# Designing a helical minibinder against non-histone chromosomal protein 6

The starting design was a 76-residue, three-helix minibinder, modelled against non-histone chromosomal protein 6 from Schizosaccharomyces. All structures and binding effects here were computed, not measured, and may be mistaken.

Target sequence: MPRAAKSSRKKDPNTPKRNMSAFMFFSIENREKMKTDNPDATFGQLGSLLGKRWKELTSTEREPYEEKARQDKERYERERKEYDTKLANGEKTGKASAPAAAAAAKEE

Starting binder: SESFIRYLEANEEFSEVMEQLEKLMEDAPPEMMGQILAVEIEFLKAEEAGDLELMEKIVRKARSLLAELEAKKAAQ

Modelled complex:
Amino acid sequence: MPRAAKSSRKKDPNTPKRNMSAFMFFSIENREKMKTDNPDATFGQLGSLLGKRWKELTSTEREPYEEKARQDKERYERERKEYDTKLANGEKTGKASAPAAAAAAKEE
Amino acid sequence: SESFIRYLEANEEFSEVMEQLEKLMEDAPPEMMGQILAVEIEFLKAEEAGDLELMEKIVRKARSLLAELEAKKAAQ
């Protein structure tokens, strides 16, 4: 294990992954089609086109993405609560460290 | 540790900003929708890389977007 990860070691494997928004789920599923329909669009232009399409969707058309986002938020909140409880109890987050090395890891 | 606390705080702050942005997205022009998407993608990438400094910068970008939308709505 490297002793001196810069600002921190690599991502803590137990850190819960952040939830995605409904618009993000929509964008992921529709980005490739948008690129095919707009081959010269920049990254920013594709985002604008996806935003325009999202606003044009009906509530029914948005529902599957909103459901995915709701489930993902519940997953994140549950995982974050469990993670915070482990921290409050002084449990490690799955990373091994030497005693004084914890301070060095913070500085390194 | 302090870096770890900052990581959790950036993550929590970004979640709060994004939740508020989602409530205001109906008022956002398409270019701002694109900017909102970009900061969400950038944050997820920075989080995966464990790049705390970048995560904090992206939170500030998201807050700037939120402030812009809030000002626009208040002017209506």

The binder lay against the target with its first two helices. Its Met25, Met33, Leu37 and Ile41 covered a nonpolar patch around target Phe23, Met24 and Trp54, while Glu40 hydrogen-bonded to target Ser21. Binder Glu12, Glu19 and Glu26 formed salt bridges with target Arg80, Lys73 and Arg62, respectively.

Each variant was built on the baseline, the best design up to that point, and compared with it. Mutated residues always belong to the binder.

## 1. Ile41 to Phe

Ile41, in helix 2, rested against target Met24. With Phe there, the variant ranked about the same, and Ile stayed. The ring kept that contact, and binder Leu8 gained one with target Pro16. The extra bulk apparently fitted without adding anything useful.

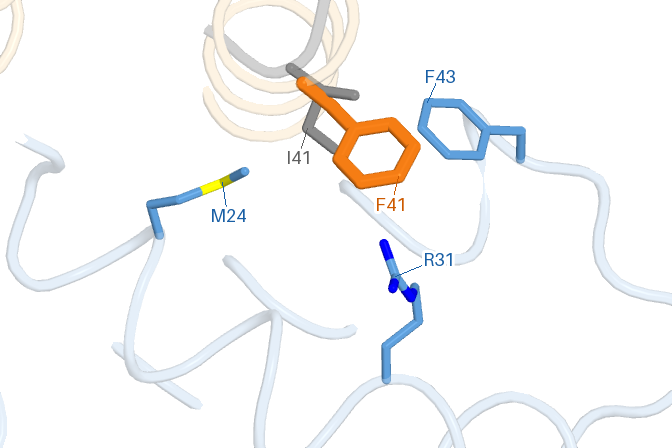
Ile41 to Phe near target Met24, Arg31 and Phe43, with the old side chain gray, the new one orange and target residues blue. Each close-up shows one of several predicted models, with close polar atoms joined by dashes; the text counts only contacts that most of the models share.

## 2. Pro30 to Asp

Pro30 sat at the start of helix 2, against target Ser48 and Lys52. Asp improved the modelled interface and entered the baseline. It preserved both contacts and added a salt bridge to target Lys55. The likely benefit was a polar partner for that lysine, which proline's ring could not supply.

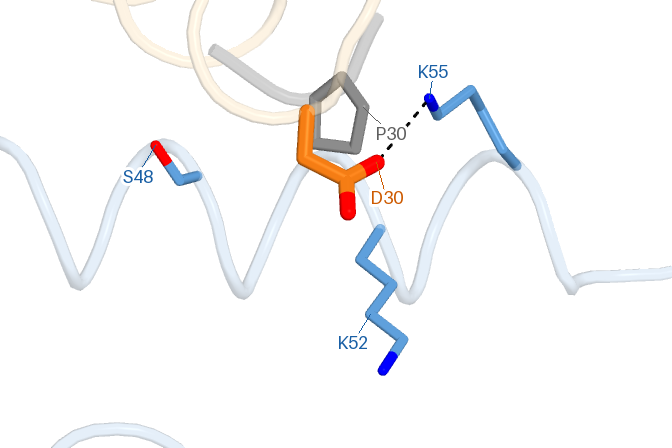
Pro30 to Asp with target Ser48, Lys52 and Lys55.

## 3. Glu40 to Gln and Leu44 to Ala

In helix 2, Glu40 hydrogen-bonded to the side chain and backbone of target Ser21 and touched Met24, while Leu44 lay against target Met20. This pair ranked far worse and was dropped.

Gln40 kept only the Met24 contact, and Ala44 had no steady partner. The pose shifted, with binder Leu8 losing target Arg80 and binder Glu47 losing its hold on target Lys17 and the Arg18 backbone. The Ser21 bonds may have anchored the helix, but the smaller residue at 44 could also have contributed.

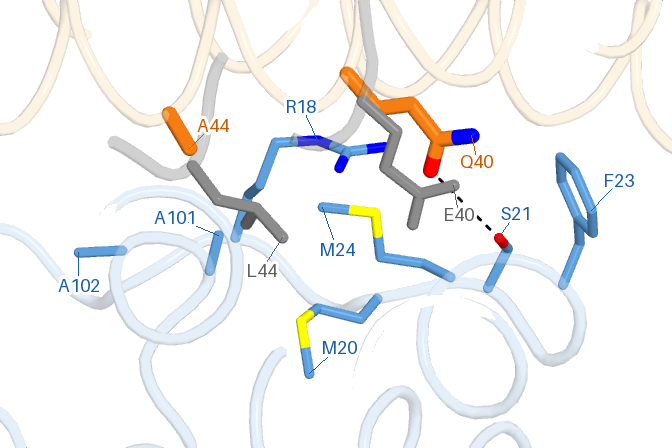
Glu40 to Gln and Leu44 to Ala with target Arg18, Met20, Ser21, Phe23 and Met24.

## 4. Leu8 to Ile and Leu44 to Ile

Leu8 in helix 1 touched target Arg80, and Leu44 touched target Met20. Exchanging both for Ile left the ranking essentially level, so the baseline stood. Both contacts survived, and Ile44 also reached target Met24, suggesting that neither site demanded leucine's exact shape.

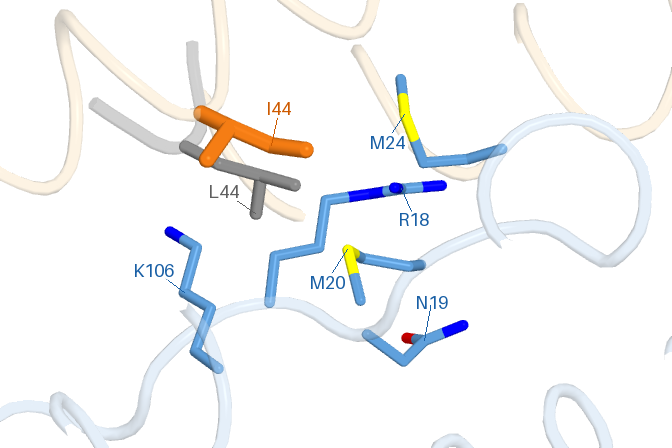
Leu44 to Ile with target Arg18, Asn19, Met20 and Met24.

## 5. Tyr7 to Asp and Glu31 to Thr

Tyr7 in helix 1 lay against target Lys11 and Thr15, whereas Glu31 in helix 2 only grazed target Ser48. The modelled interaction was about as strong after both mutations, and neither was kept.

Asp7 retained its neighbours and hydrogen-bonded to the backbone of target Asp12, while Thr31 remained marginal. Binder Arg6, however, came close to target Arg9, and repulsion between them may have offset the new bond.

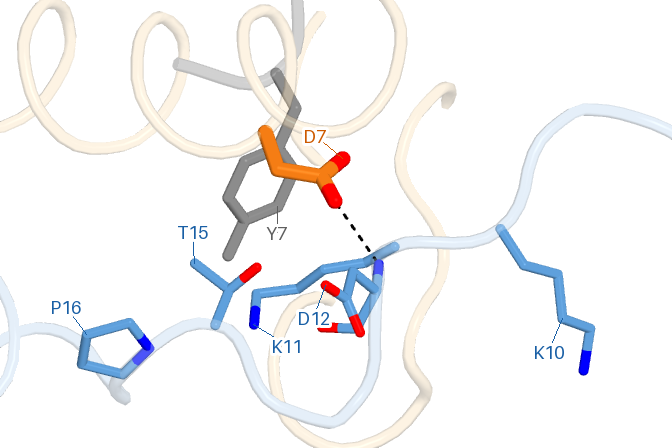
Tyr7 to Asp with target Lys10, Lys11, Asp12, Thr15 and Pro16.

## 6. Met25 to Leu and Glu47 to Pro

Met25 in helix 1 touched target Phe23. Glu47 in helix 2 lay along target Lys17 and Arg18 and hydrogen-bonded to the latter's backbone. The modelled interface deteriorated sharply, and the variant was discarded.

Leu25 still met Phe23, but Pro47 lost the glutamate's contacts and merely brushed target Lys11. Proline also lacks the backbone NH that sustains a helix, making it the likelier cause, although it was not tested alone.

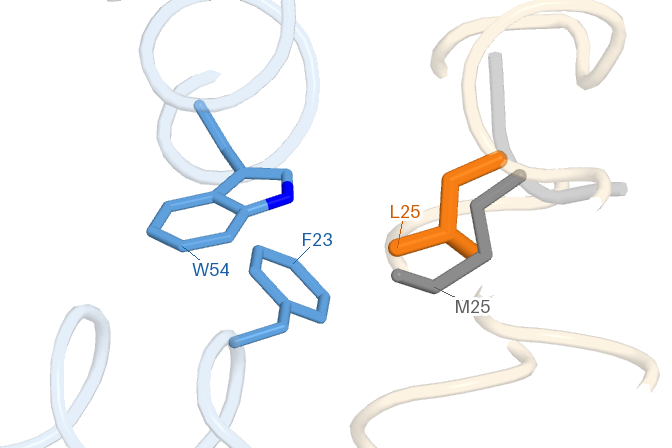
Met25 to Leu with target Phe23 and Trp54.

## 7. Ser15 to Asn and Leu44 to Asn

Ser15 in helix 1 hydrogen-bonded to target Arg18, and Leu44 in helix 2 rested on target Met20. With two asparagines the modelled interaction got stronger, and this variant became the baseline.

Asn15 packed against Arg18 and hydrogen-bonded to both it and target Asn19. Asn44 traded Met20 for another hydrogen bond to Arg18. Amides can both donate and accept such bonds, which plausibly suited this polar loop, but neither mutation could be credited separately.

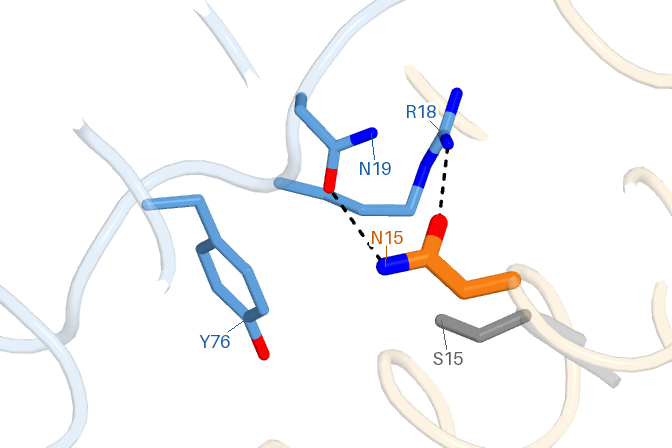
Ser15 to Asn with target Arg18, Asn19 and Tyr76.

## 8. Asp30 to Pro and Glu47 to Asp

Asp30 engaged target Ser48, Lys52 and Lys55. Glu47 lay along target Lys17 and Arg18, hydrogen-bonding to the Arg18 backbone and, through its own backbone, to target Lys11. The variant ranked much worse, and the baseline was retained.

Pro30 touched only Lys52. Asp47 formed a salt bridge with Lys11 but lost Lys17 and Arg18, and binder Glu26 gained a backbone hydrogen bond to target Lys55. Restoring proline undid an earlier gain, and aspartate was probably too short to replace glutamate despite sharing its charge.

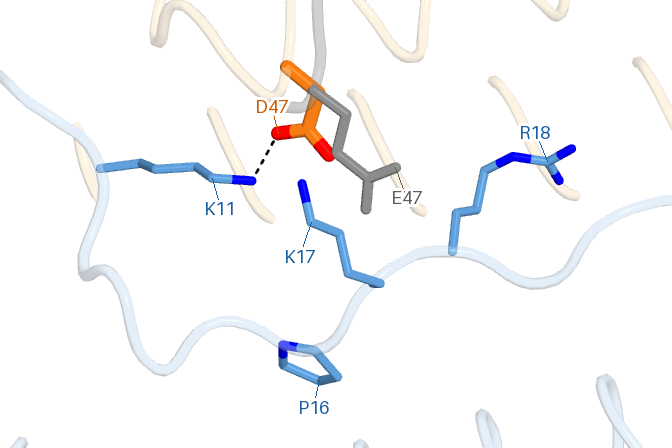
Glu47 to Asp with target Lys11, Pro16, Lys17 and Arg18.

## 9. Ile5 to Val

Ile5, early in helix 1, had no lasting contact with the target. Shortening it to Val made no real difference to the ranking and was not adopted. Val5 likewise found no partner.

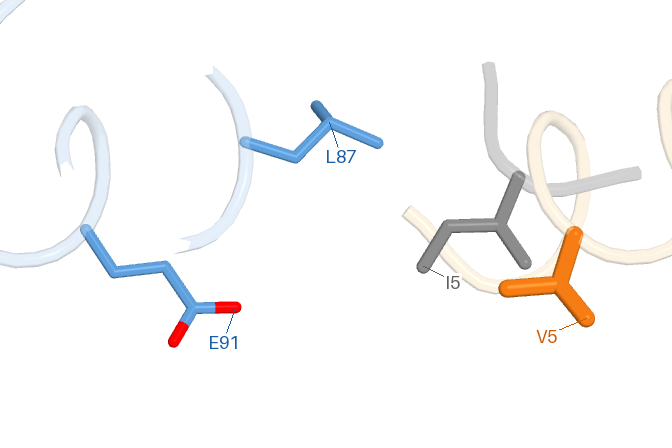
Ile5 to Val with target Leu87 and Glu91.

## 10. Glu40 to Arg and Glu47 to Pro

Glu40 now formed a salt bridge with target Arg18 besides its contacts with Ser21 and Met24, while Glu47 held target Lys11, Lys17 and Arg18. Replacing both ranked far worse, so both glutamates stayed.

No reliable pose emerged, leaving the new contacts unknown. Arg40 would have brought positive charge beside target Arg18, and Pro47 could have distorted helix 2. Either might have been enough.

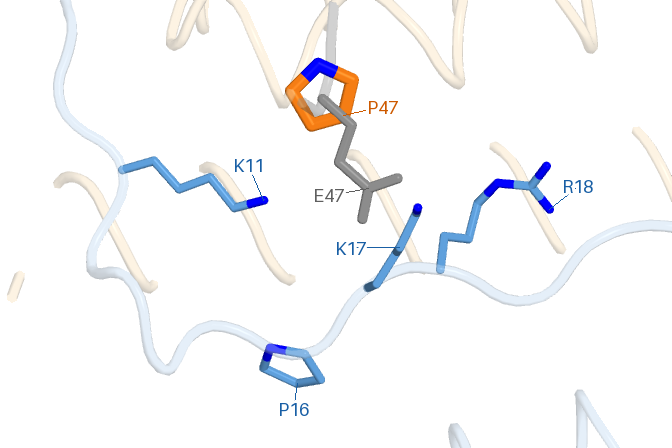
Glu47 to Pro, overlaid on the earlier design's pose, with target Lys11, Pro16, Lys17 and Arg18.

## 11. Asp30 to Asn

Asp30 made a backbone hydrogen bond to target Ser48, touched Lys52 and paired with Lys55. Its neutral counterpart ranked about equally, and Asp remained. Asn30 kept all three partners, with a hydrogen bond to Lys55 replacing the salt bridge. A short polar side chain therefore seemed sufficient, even without charge.

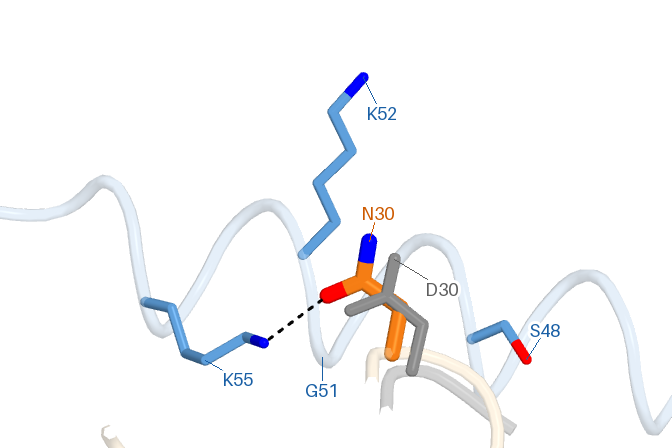
Asp30 to Asn with target Ser48, Gly51, Lys52 and Lys55.

## 12. Ala38 to Glu and Glu48 to Asp

In helix 2, Ala38 had no steady target partner, and Glu48 formed a salt bridge with target Lys17. The modelled interface neither improved nor deteriorated appreciably, and the pair was set aside. Glu38 found no partner, while Asp48 kept the bridge and added a backbone hydrogen bond to target Lys11. Either acid could apparently reach Lys17.

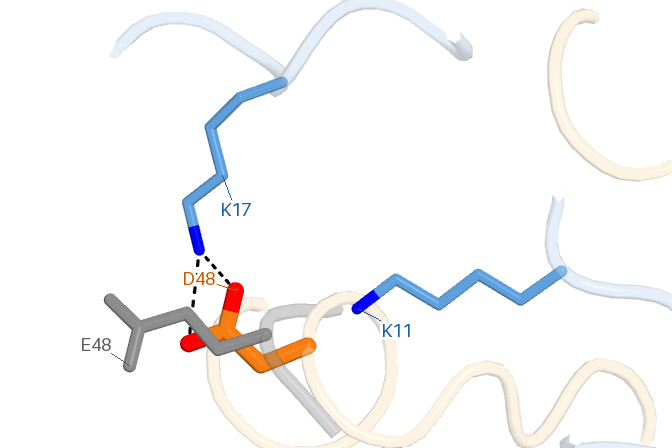
Glu48 to Asp with target Lys11 and Lys17.

## 13. Phe4 to Ala

Phe4, near the start of helix 1, lay against target Asp12. Removing its ring left the modelled interaction largely unchanged, and the baseline kept Phe. Ala4 touched target Tyr83 instead, suggesting an adaptable edge where aromatic bulk contributed little.

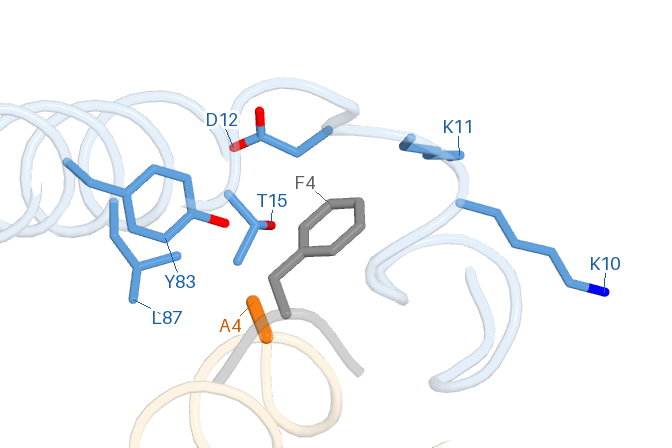
Phe4 to Ala with target Lys11, Asp12, Thr15, Tyr83 and Leu87.

## 14. Glu19 to Tyr

Glu19 in helix 1 paired with target Lys73. The Tyr variant ranked alongside the baseline without displacing it. Tyr19 made no steady contact, while binder Phe4 picked up target Leu87. The salt bridge appeared dispensable, perhaps because water competes well for exposed charges.

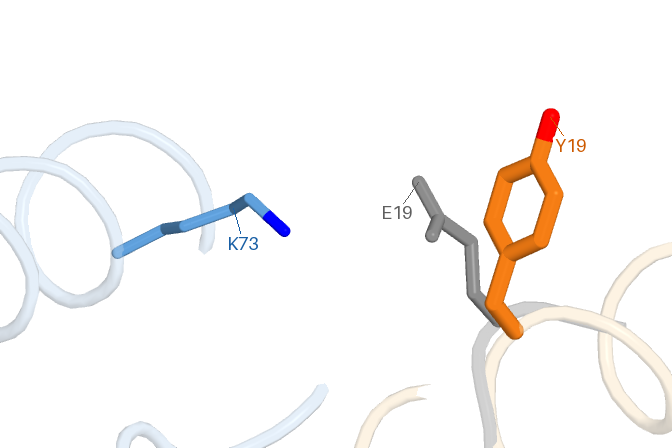
Glu19 to Tyr with target Lys73.

## 15. Asn44 to Asp and Glu53 to Trp

Asn44 hydrogen-bonded to target Arg18, and Glu53 in helix 3 had no consistent target contact. The ranking hardly moved, and neither mutation was carried forward. Asp44 switched to a salt bridge with target Lys17, plausibly an even trade, while Trp53 remained uninvolved.

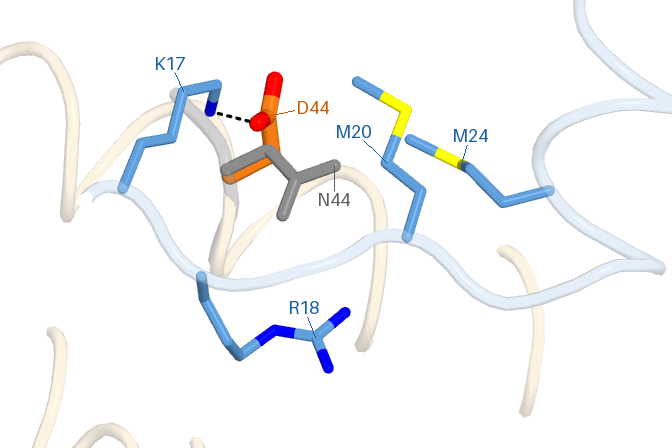
Asn44 to Asp with target Lys17, Arg18, Met20 and Met24.

## 16. Leu52 to Ile

Leu52 in helix 3 made no steady contact with the target. With Ile the modelled interface was comparable, and Leu stayed. The new side chain also lacked a partner, consistent with this helix serving mainly as scaffold.

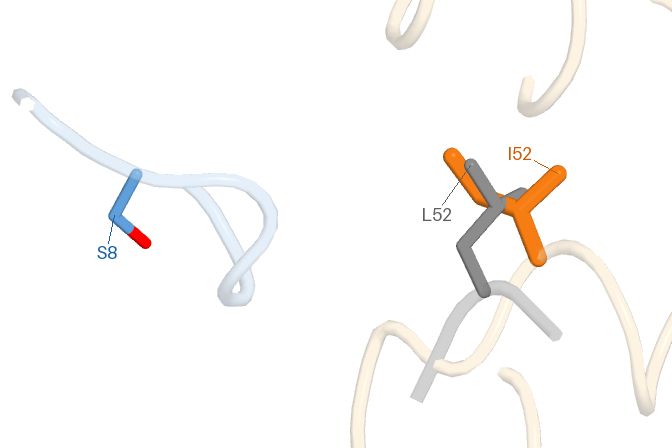
Leu52 to Ile with target Ser8.

## 17. Met33 to Arg

Met33 in helix 2 nestled among target Phe23, Gly51, Trp54 and Lys55. Arg made the modelled interaction much weaker and was rejected. The variant could not be placed on the target with confidence. Methionine's flexible, nonpolar chain presumably suited this aromatic site, whereas arginine would have had to bury a positive charge beside Lys55.

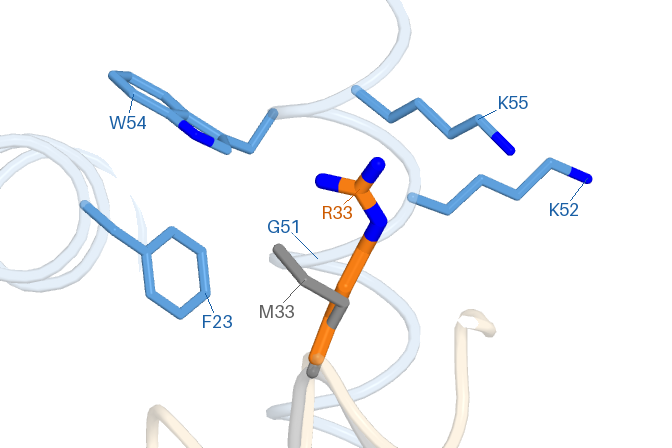
Met33 to Arg with target Phe23, Gly51, Lys52, Trp54 and Lys55.

## 18. Asn11 to Glu and Asn15 to Lys

Both helix 1 asparagines touched target Arg18, and Asn15 hydrogen-bonded to it and to target Asn19. The variant ranked worse and was not kept.

Glu11 scarcely reached Arg18, while Lys15 lay against Arg18 and target Tyr76 without the hydrogen bonds. Binder Leu8 lost target Arg80 and Tyr83, and binder Glu40 lost its bond to the target's Ser21 backbone. Lysine beside arginine may have unsettled the region, though Glu11 could have shared the blame.

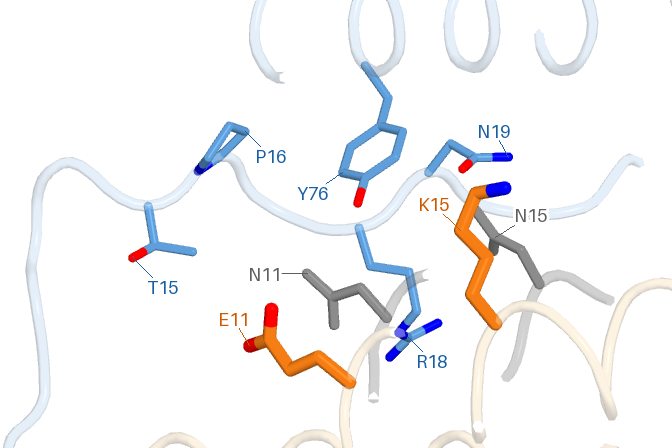
Asn11 to Glu and Asn15 to Lys with target Thr15, Pro16, Arg18, Asn19 and Tyr76.

## 19. Glu22 to Asn

Glu22 in helix 1 only skimmed target Ser21 and Ala22. Asn produced no clear change in rank, and the baseline held. The shorter residue had no steady contact, so the original ones probably mattered little.

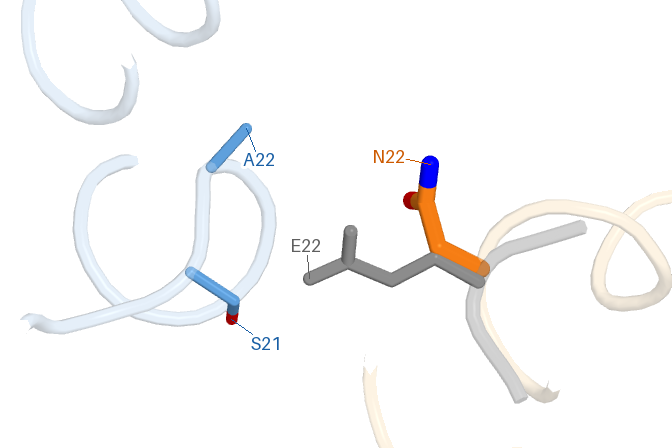
Glu22 to Asn with target Ser21 and Ala22.

## The final design

Final binder: SESFIRYLEANEEFNEVMEQLEKLMEDAPDEMMGQILAVEIEFNKAEEAGDLELMEKIVRKARSLLAELEAKKAAQ

The best design came from variant 7 and carried Ser15 to Asn, Pro30 to Asp and Leu44 to Asn. It ranked far better than the start, and its interface was predicted with confidence.

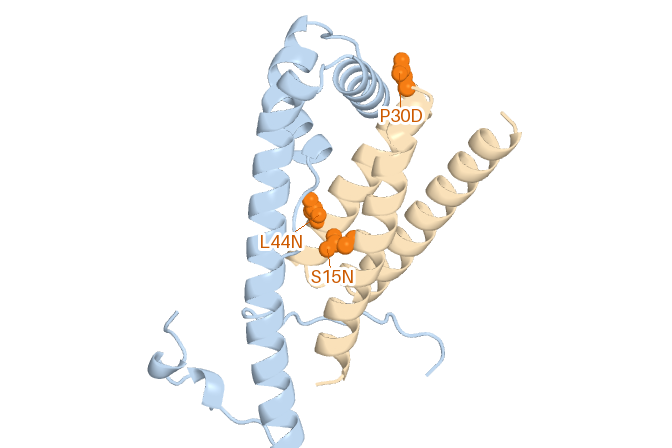
The final complex, with the target pale blue, the binder pale orange and side chains that differ from the start as orange spheres.

## What this target wants

The predictions favor a nonpolar centre, with binder Met25, Met33, Leu37 and Ile41 covering the patch around target Phe23, Met24 and Trp54. Beside it, they favor a short polar residue at binder position 30, either Asp or Asn, facing target Lys55.

Along the target loop from Lys17 to Ser21, they favor hydrogen-bonding partners: binder Asn15, Glu40 and Glu47, with Asn or Asp at 44. Every variant that replaced Glu40 or Glu47 ranked far worse, although each carried a second mutation. Binder positions 4, 5, 19, 22 and 52 tolerated the substitutions tried, and extra contacts alone did not ensure a better rank.

The predictions argue most directly against arginine at binder position 33. Less certainly, they discourage positive charge near target Arg18, removing the carboxylate at binder position 40, and proline or a shorter acid at 47.